# Side-chain swaps in a nanobody against a RelE/ParE family toxin

The target was a type II toxin-antitoxin system RelE/ParE family toxin from Gammaproteobacteria: MATLILHPEAEDDLERIWRLDRWAASRLIALLEEFEGNEGLLDRLSQNFFHREPPGQFDVQYWIEVRDTGRNVFRLKVWDANDQLLPYRVIYAYKPIEDEYHILAIAPREWDYDLEHKLSKRILQAYDEL

The starting nanobody, numbered sequentially along its chain, was: QVQLVETGGGLVQTGGSLRLSCKASGRYLFTYDFGWFRQAPGKERDFVAKIDSVDGSTTYADSVKGRFTISRDNASNMVYLLMNNLKPEDTAVYYCAARRGIFGGSVSPSAFEYWGQGTQVTVSS

Predicted structure:
């Protein structure tokens, strides 16, 4: 049975966004709650694909540079109900044996996937401790 | 789903103090407003205090302003009600309550989604 697990550091990211941009945080949390309640929907998070069906638009892509190092890490773009792309990215790992999706970070778009950035180092360390 | 468990009720003399605690458990607790309500025998459930999920601002019923303080510890997911200068009219079952903090400033009991089972506070003369 697939499960969604929110890493403590990702929960901290969401709490920070809740205080700064409650509407964006609300949309992200609503989507995460949909995944938590629906295993069939959660399975979409391991499919490198742009999903347009309810509960809304989201795009799942590998983080290619990290995947090439043997880490099964994905990046998620999320649109709101007005077809506006949220300025955050959900970064998560999929553990296929355990069938677990670990949300590692809710990153601002300005992070730009820079492997030398402190957030990237945080994410990879969290992954390596899974 | 949010679960709430109150502790700290009891018997206290007029002019005394008591601190109620509410342990919250569940996911995304930072998105919830928390409140305290009370219900005296034969009366409706009344608003006491609320703390906002975003800015931590507090709201109090007029009857408790200056005597009661609501506070919240996000690290432990505890919500507190410090009650000073207690009066016999404060005697009631006190309930911790929660609602998602996206909408509204209503202090009506009907605006709150989750409730504890209550803790009795009795203030003697």
């Amino acid at each position: 049975m697939a499960t969604l697990i929110l890493h403590p550091e990702a929960e901290d990211d969401l709490e920070r966004i809740w205080r700064l941009d409650r509407w964006a945080a609300s949309r992200l949390i609503a989507l995460l709650e949909e995944f938590e309640g629906n295993e069939g929907l959660l399975d979409r998070l391991s499919q490198n694909f742009f999903h347009r069906e309810p509960p809304g638009q989201f795009d799942v892509q590998y983080w290619i540079e990290v995947r090439d190092t043997g880490r099964n890490v994905f990046r998620l773009k999320v649109w709101d109900a007005n077809d506006q792309l949220l300025p955050y990215r959900v970064i998560y790992a999929y553990k296929p044996i355990e069938d677990e999706y670990h949300i590692l970070a809710i990153a601002p778009r300005e992070w730009d996937y820079d492997l030398e950035h402190k957030l990237s180092k945080r994410i990879l360390q969290a992954y390596d401790e899974l | 789903q949010v679960q709430l468990v109150e502790t700290g009720g009891g018997l206290v003399q007029t002019g005394g103090s008591l601190r109620l605690s509410c342990k919250a458990s569940g996911r995304y607790l930072f998105t919830y407003d928390f409140g305290w309500f009370r219900q005296a025998p034969g009366k409706e459930r009344d608003f006491v205090a609320k703390i906002d999920s975003v800015d931590g601002s507090t709201t109090y019923a007029d009857s408790v302003k200056g005597r009661f303080t609501i506070s919240r510890d996000n690290a432990s997911n505890m919500v507190y009600l410090l009650m000073n200068n207690l009066k016999p009219e404060d005697t009631a079952v006190y309930y911790c309550a929660a609602r998602r903090g996206i909408f509204g400033g209503s202090v009506s009991p009907s605006a709150f989604e989750y409730w504890g089972q209550g803790t009795q506070v009795t203030v003697s003369s």

All structures and binding changes described here were computed, not measured.

## F30L+G101D

What F30L+G101D produced was far weaker predicted binding. In the starting design, the first parent, F30 in CDR1 lay against target E11, L14, E15, W18 and I29, while the backbone of G101 in CDR3 hydrogen-bonded to target R22. The mutant could not be placed reliably on the target. Losing either the broad ring or glycine's flexibility may have been responsible.

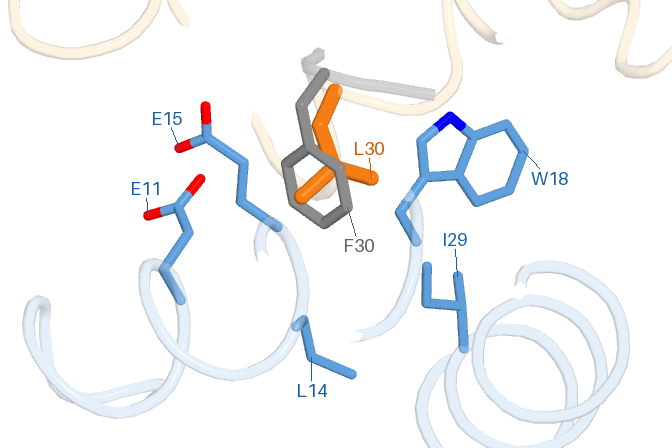
F30L beside target L14, E15, W18 and I29, with the old side chain gray, the new one orange and target residues blue. Each close-up shows one of several predicted models, with close polar atoms joined by dashes; the discussion ignores those that don't recur across predictions.

## F30P+S53N

With F30P+S53N, the binder was expected to bind much less tightly. The parent's S53, in CDR2, touched and hydrogen-bonded to target W18. Asparagine might have been too long for that bond, and proline both removed the F30 ring and constrained CDR1. No trustworthy complex emerged to test either idea.

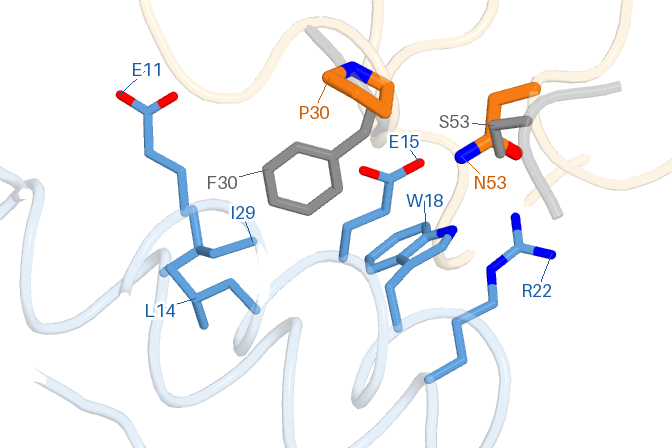
F30P and S53N near target E15, W18, R22 and I29.

## R27I+Y28F

R27I+Y28F was annotated as sharply reducing predicted affinity. Both parental CDR1 residues held target E36, R27 by a salt bridge and Y28 by a hydrogen bond. The swaps removed the positive charge and the hydroxyl, plausibly depriving that carboxylate of partners, although the mutant's binding geometry remained uncertain.

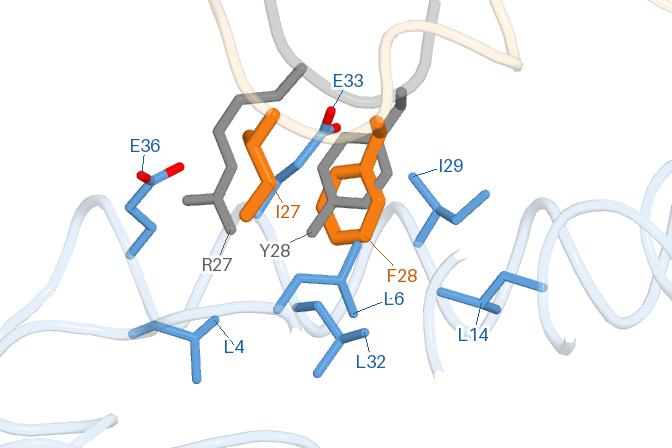
R27I and Y28F near target L6, I29, E33 and E36.

## F30V+T31L

The F30V+T31L mutant, set against the parent, was modelled as a far weaker binder. Binder F30 and T31 had both rested on target W18. Valine offers much less surface than phenylalanine, and leucine needs more room than threonine, but without a dependable model of the complex, neither could be blamed. The starting design remained the parent.

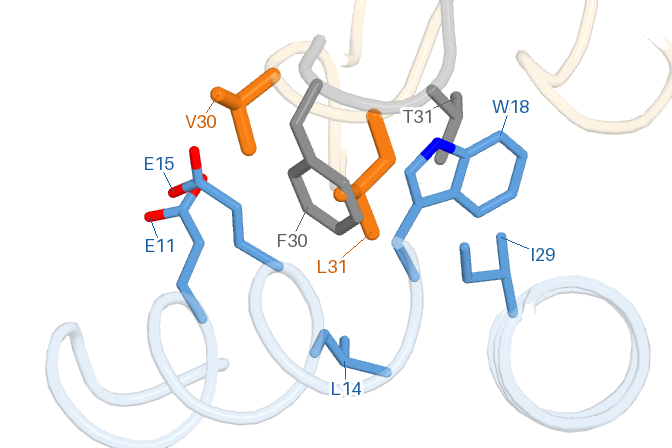
F30V and T31L beside target L14, W18 and I29.

## T31S+I102L

T31S+I102L produced tighter predicted binding, and this mutant became the parent. Binder S31 kept threonine's contact with target W18 despite having one methyl group fewer. In CDR3, I102 had touched target W18 and S26, whereas L102 leaned on target W23. Binder R100 also gained contact with W18. Engaging both tryptophans this way may have helped, though neither swap was tested alone.

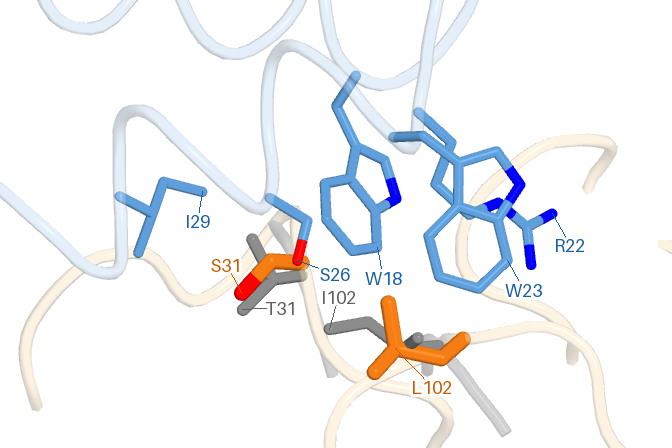
T31S and I102L among target W18, R22, W23 and S26.

## F103P+G104P

With F103P+G104P, the binder was expected to bind more tightly, and both CDR3 swaps were carried forward. Binder F103 had rested on target W23, while P103 made no lasting contact. P104 just grazed target R22, where glycine had held nothing, and binder L102 now reached R22 too. These modest changes hardly explained the gain. Because proline restricts the backbone, the pair perhaps steadied a useful loop shape.

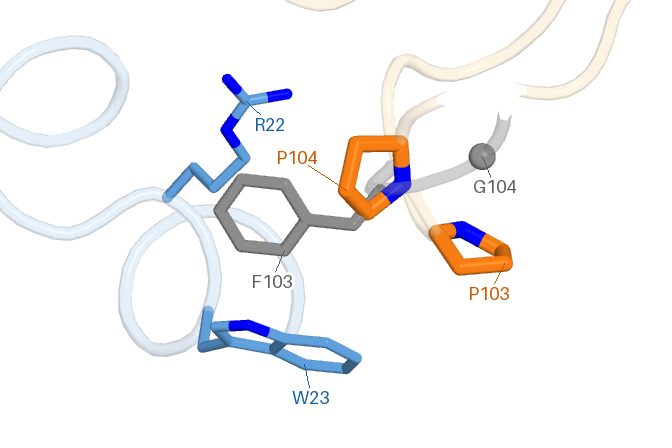
F103P and G104P next to target R22 and W23.

## L102I+A111D

The computed annotation for L102I+A111D was affinity-enhancing, making this mutant the new parent. The restored I102 kept leucine's contacts with target R22 and W23 and added S26. Since leucine had been part of an earlier gain, isoleucine may have suited the proline-bearing loop in particular. Binder position 111, also in CDR3, had no persistent target contact before or after, but an indirect effect of its new charge remained possible.

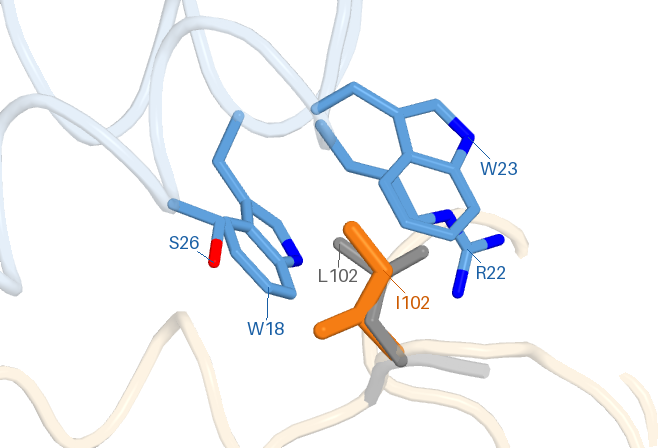
L102I among target W18, R22, W23 and S26.

## R100F+P104G

Compared with the parent, R100F+P104G was a much weaker binder in the prediction. Binder F100 lay against target W18, S26 and I29, but could not replace arginine's salt bridge to target E33. Binder positions 102 and 104 both lost target R22, although P103 picked it up. The added packing apparently did not make up for the missing charge pair, a looser loop, or both.

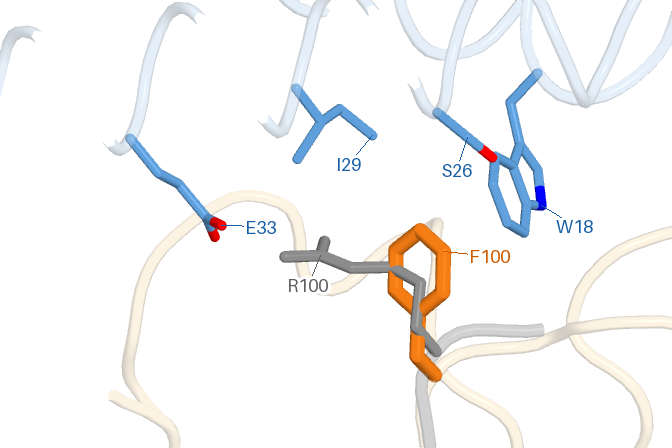
R100F near target W18, S26, I29 and E33.

## S31V+P104D

What S31V+P104D produced was a large drop in predicted binding. Binder V31 still touched target W18, but D104 lost proline's contact with target R22, despite offering a complementary charge. That arginine also lost its salt bridge with binder D52 and its hydrogen bond to the G101 backbone. Disruption around R22 was a plausible cause, though it could not be pinned on one swap.

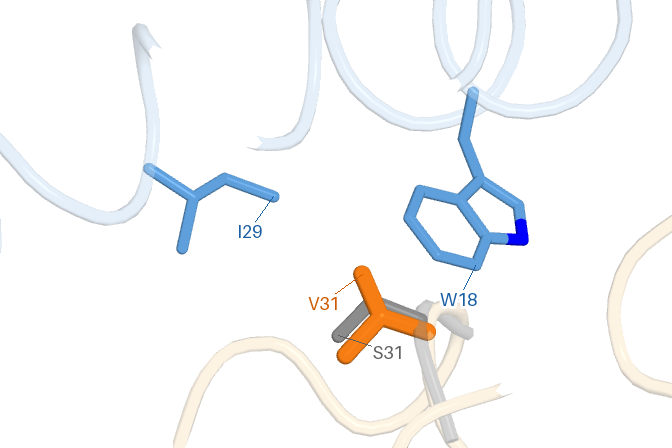
S31V beside target W18 and I29.

## Y28W+S31M

With Y28W+S31M, the binder was expected to bind about as tightly, so the parent stayed. Binder W28 kept tyrosine's contacts with target L6 and I29, added L14, and hydrogen-bonded to E33 instead of E36. Binder M31 reached target I29 as well as W18. That tryptophan gained a backbone hydrogen bond from binder F30 but lost contact with R100. The gains and losses seemed to cancel.

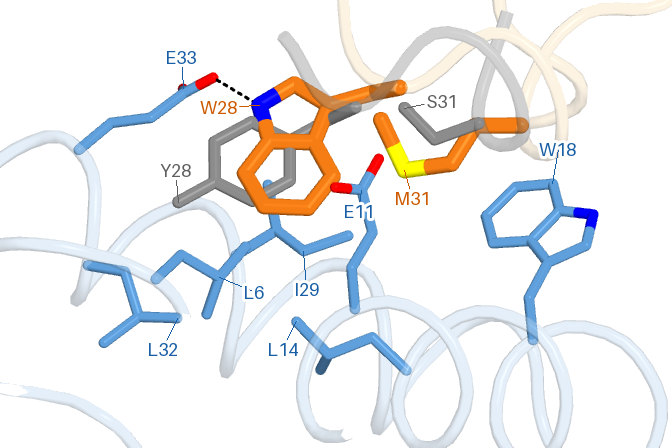
Y28W and S31M among target L6, L14, W18, I29 and E33.

## G101S+I102D

The prediction marked G101S+I102D as strongly affinity-reducing. Binder S101 touched target W18 but lacked glycine's backbone bond to R22. D102 gave up isoleucine's hold on target R22, W23 and S26, and binder S53, V54 and R100 also lost packing. A short, charged side chain probably made a poor replacement for a hydrophobic one beside tryptophan, though serine may have contributed.

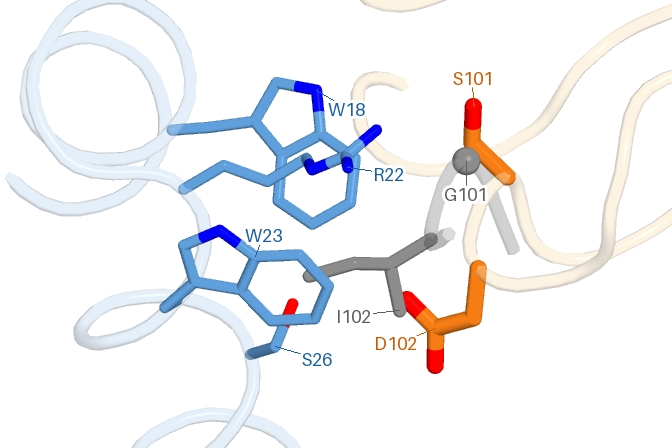
G101S and I102D near target W18, R22, W23 and S26.

## F30W+S53K

The F30W+S53K mutant was a far weaker predicted binder than the parent. Binder W30 touched the same target residues as F30. K53, however, lost serine's hydrogen bond and packing with target W18 and put a positive charge near target R19. Binder Y28 also lost target E33 and E36, and V54 lost W18. Charge repulsion was a likely factor, but the larger ring could also have shifted CDR1.

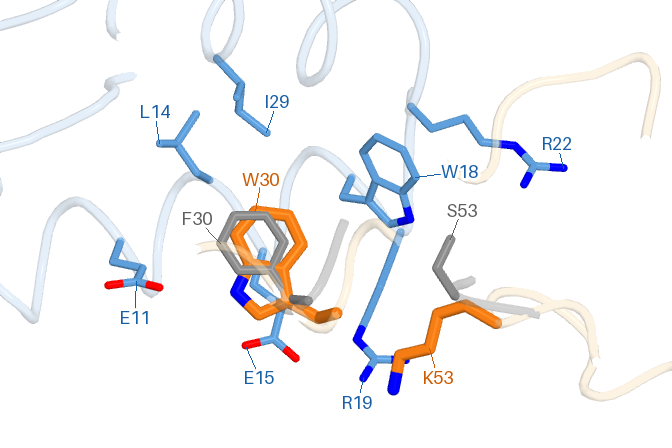
F30W and S53K beside target E15, W18, R19 and I29.

## Y28H+S31M

Y28H+S31M left predicted binding essentially unaltered and was not carried forward. Binder H28 kept target I29 but traded L6, E33 and E36 for hydrogen bonds to E11. Binder M31 again spanned target W18 and I29. Position 28 thus appeared to accept different rings able to hydrogen-bond to a nearby glutamate, at least alongside M31.

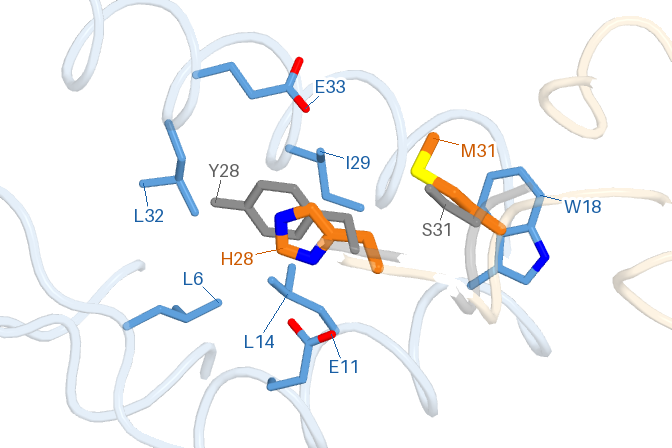
Y28H and S31M among target L6, E11, W18 and I29.

## F30L+R100I

With F30L+R100I, binding was expected to be far less tight. The swaps removed the binder ring that covered target L14, E15, W18 and I29, along with the charge that paired with target E33. The mutant found no convincing position on the target. Each of these sites had already been changed in a costly pair, so either could have mattered.

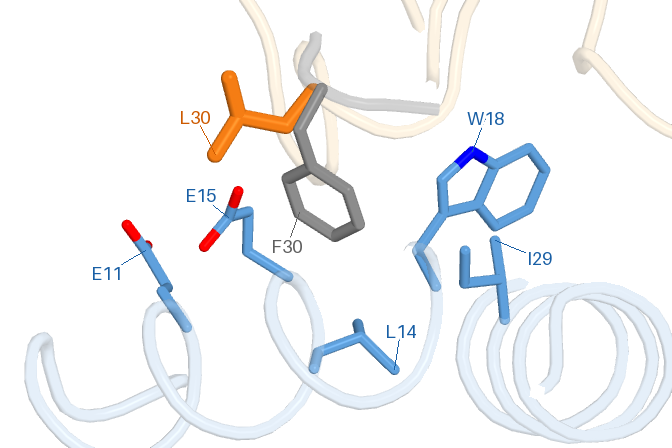
F30L near target E11, L14, E15, W18 and I29.

## R27K+G101I

R27K+G101I was annotated as greatly lowering modelled affinity. Binder K27 preserved the salt bridge to target E36, though not arginine's packing. I101 only brushed target W18, R22 and S26, and the backbone bond to R22 disappeared. Binder D52, S53 and V54 lost interactions with target R22, W18 and R19, respectively. A branched side chain replacing glycine may have pushed CDR2 away from the target.

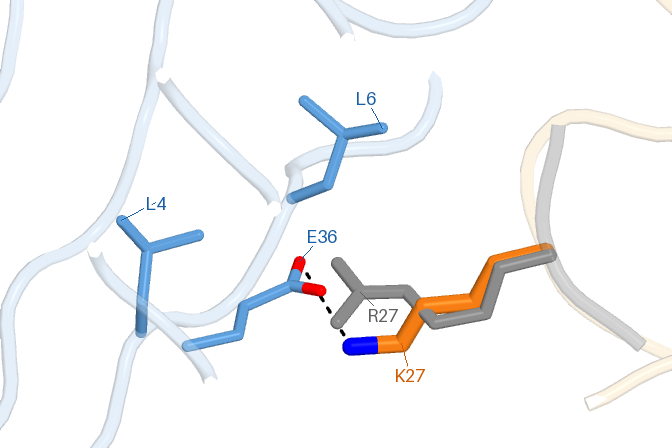
R27K beside target L4, L6 and E36.

## The resulting nanobody

The best design overall was the parent established by L102I+A111D: QVQLVETGGGLVQTGGSLRLSCKASGRYLFSYDFGWFRQAPGKERDFVAKIDSVDGSTTYADSVKGRFTISRDNASNMVYLLMNNLKPEDTAVYYCAARRGIPPGSVSPSDFEYWGQGTQVTVSS

It differed from the start by T31S+F103P+G104P+A111D, as position 102 had returned to isoleucine. Its predicted binding was far stronger than the starting design's, and its interface was modelled with moderate confidence.

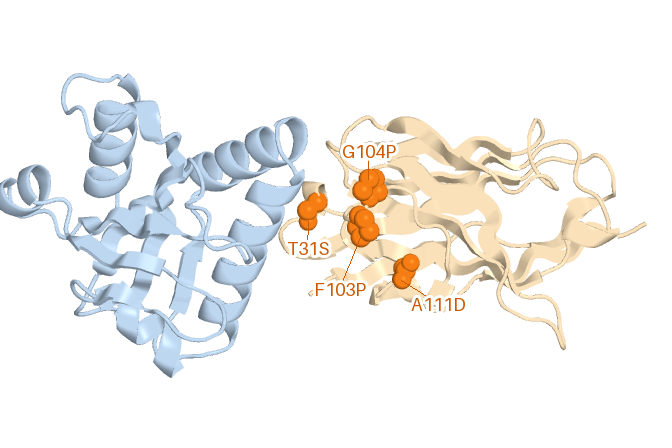
The final complex, with the target pale blue, the binder pale orange and side chains that differ from the start as orange spheres.

## What this target wanted from a binder

The predictions favored a binder that surrounded target W18 and R22 on their helical surface and supplied partners for target E33 and E36. Because all swaps came in pairs, preferences at single positions remained inferences.

In CDR1, the favored residues were arginine at 27 for target E36, a hydrogen-bonding ring at 28, and phenylalanine at 30 over target L14, W18 and I29. Position 31 accommodated serine or methionine. In CDR2, a small polar S53 suited target W18, an acidic D52 paired with target R22, and V54 added hydrophobic packing.

In CDR3, the predictions favored arginine at 100 for target E33, glycine at 101 for the backbone bond to target R22, and a branched hydrophobic residue at 102 against target W23, followed by two prolines.

They argued against replacing binder F30 with a nonaromatic residue, stripping the polar groups from positions 27 and 28, removing the charge at 100, or adding a side chain at 101. Acids at binder positions 102 or 104 were also disfavored, as was a positive charge at 53 near target R19.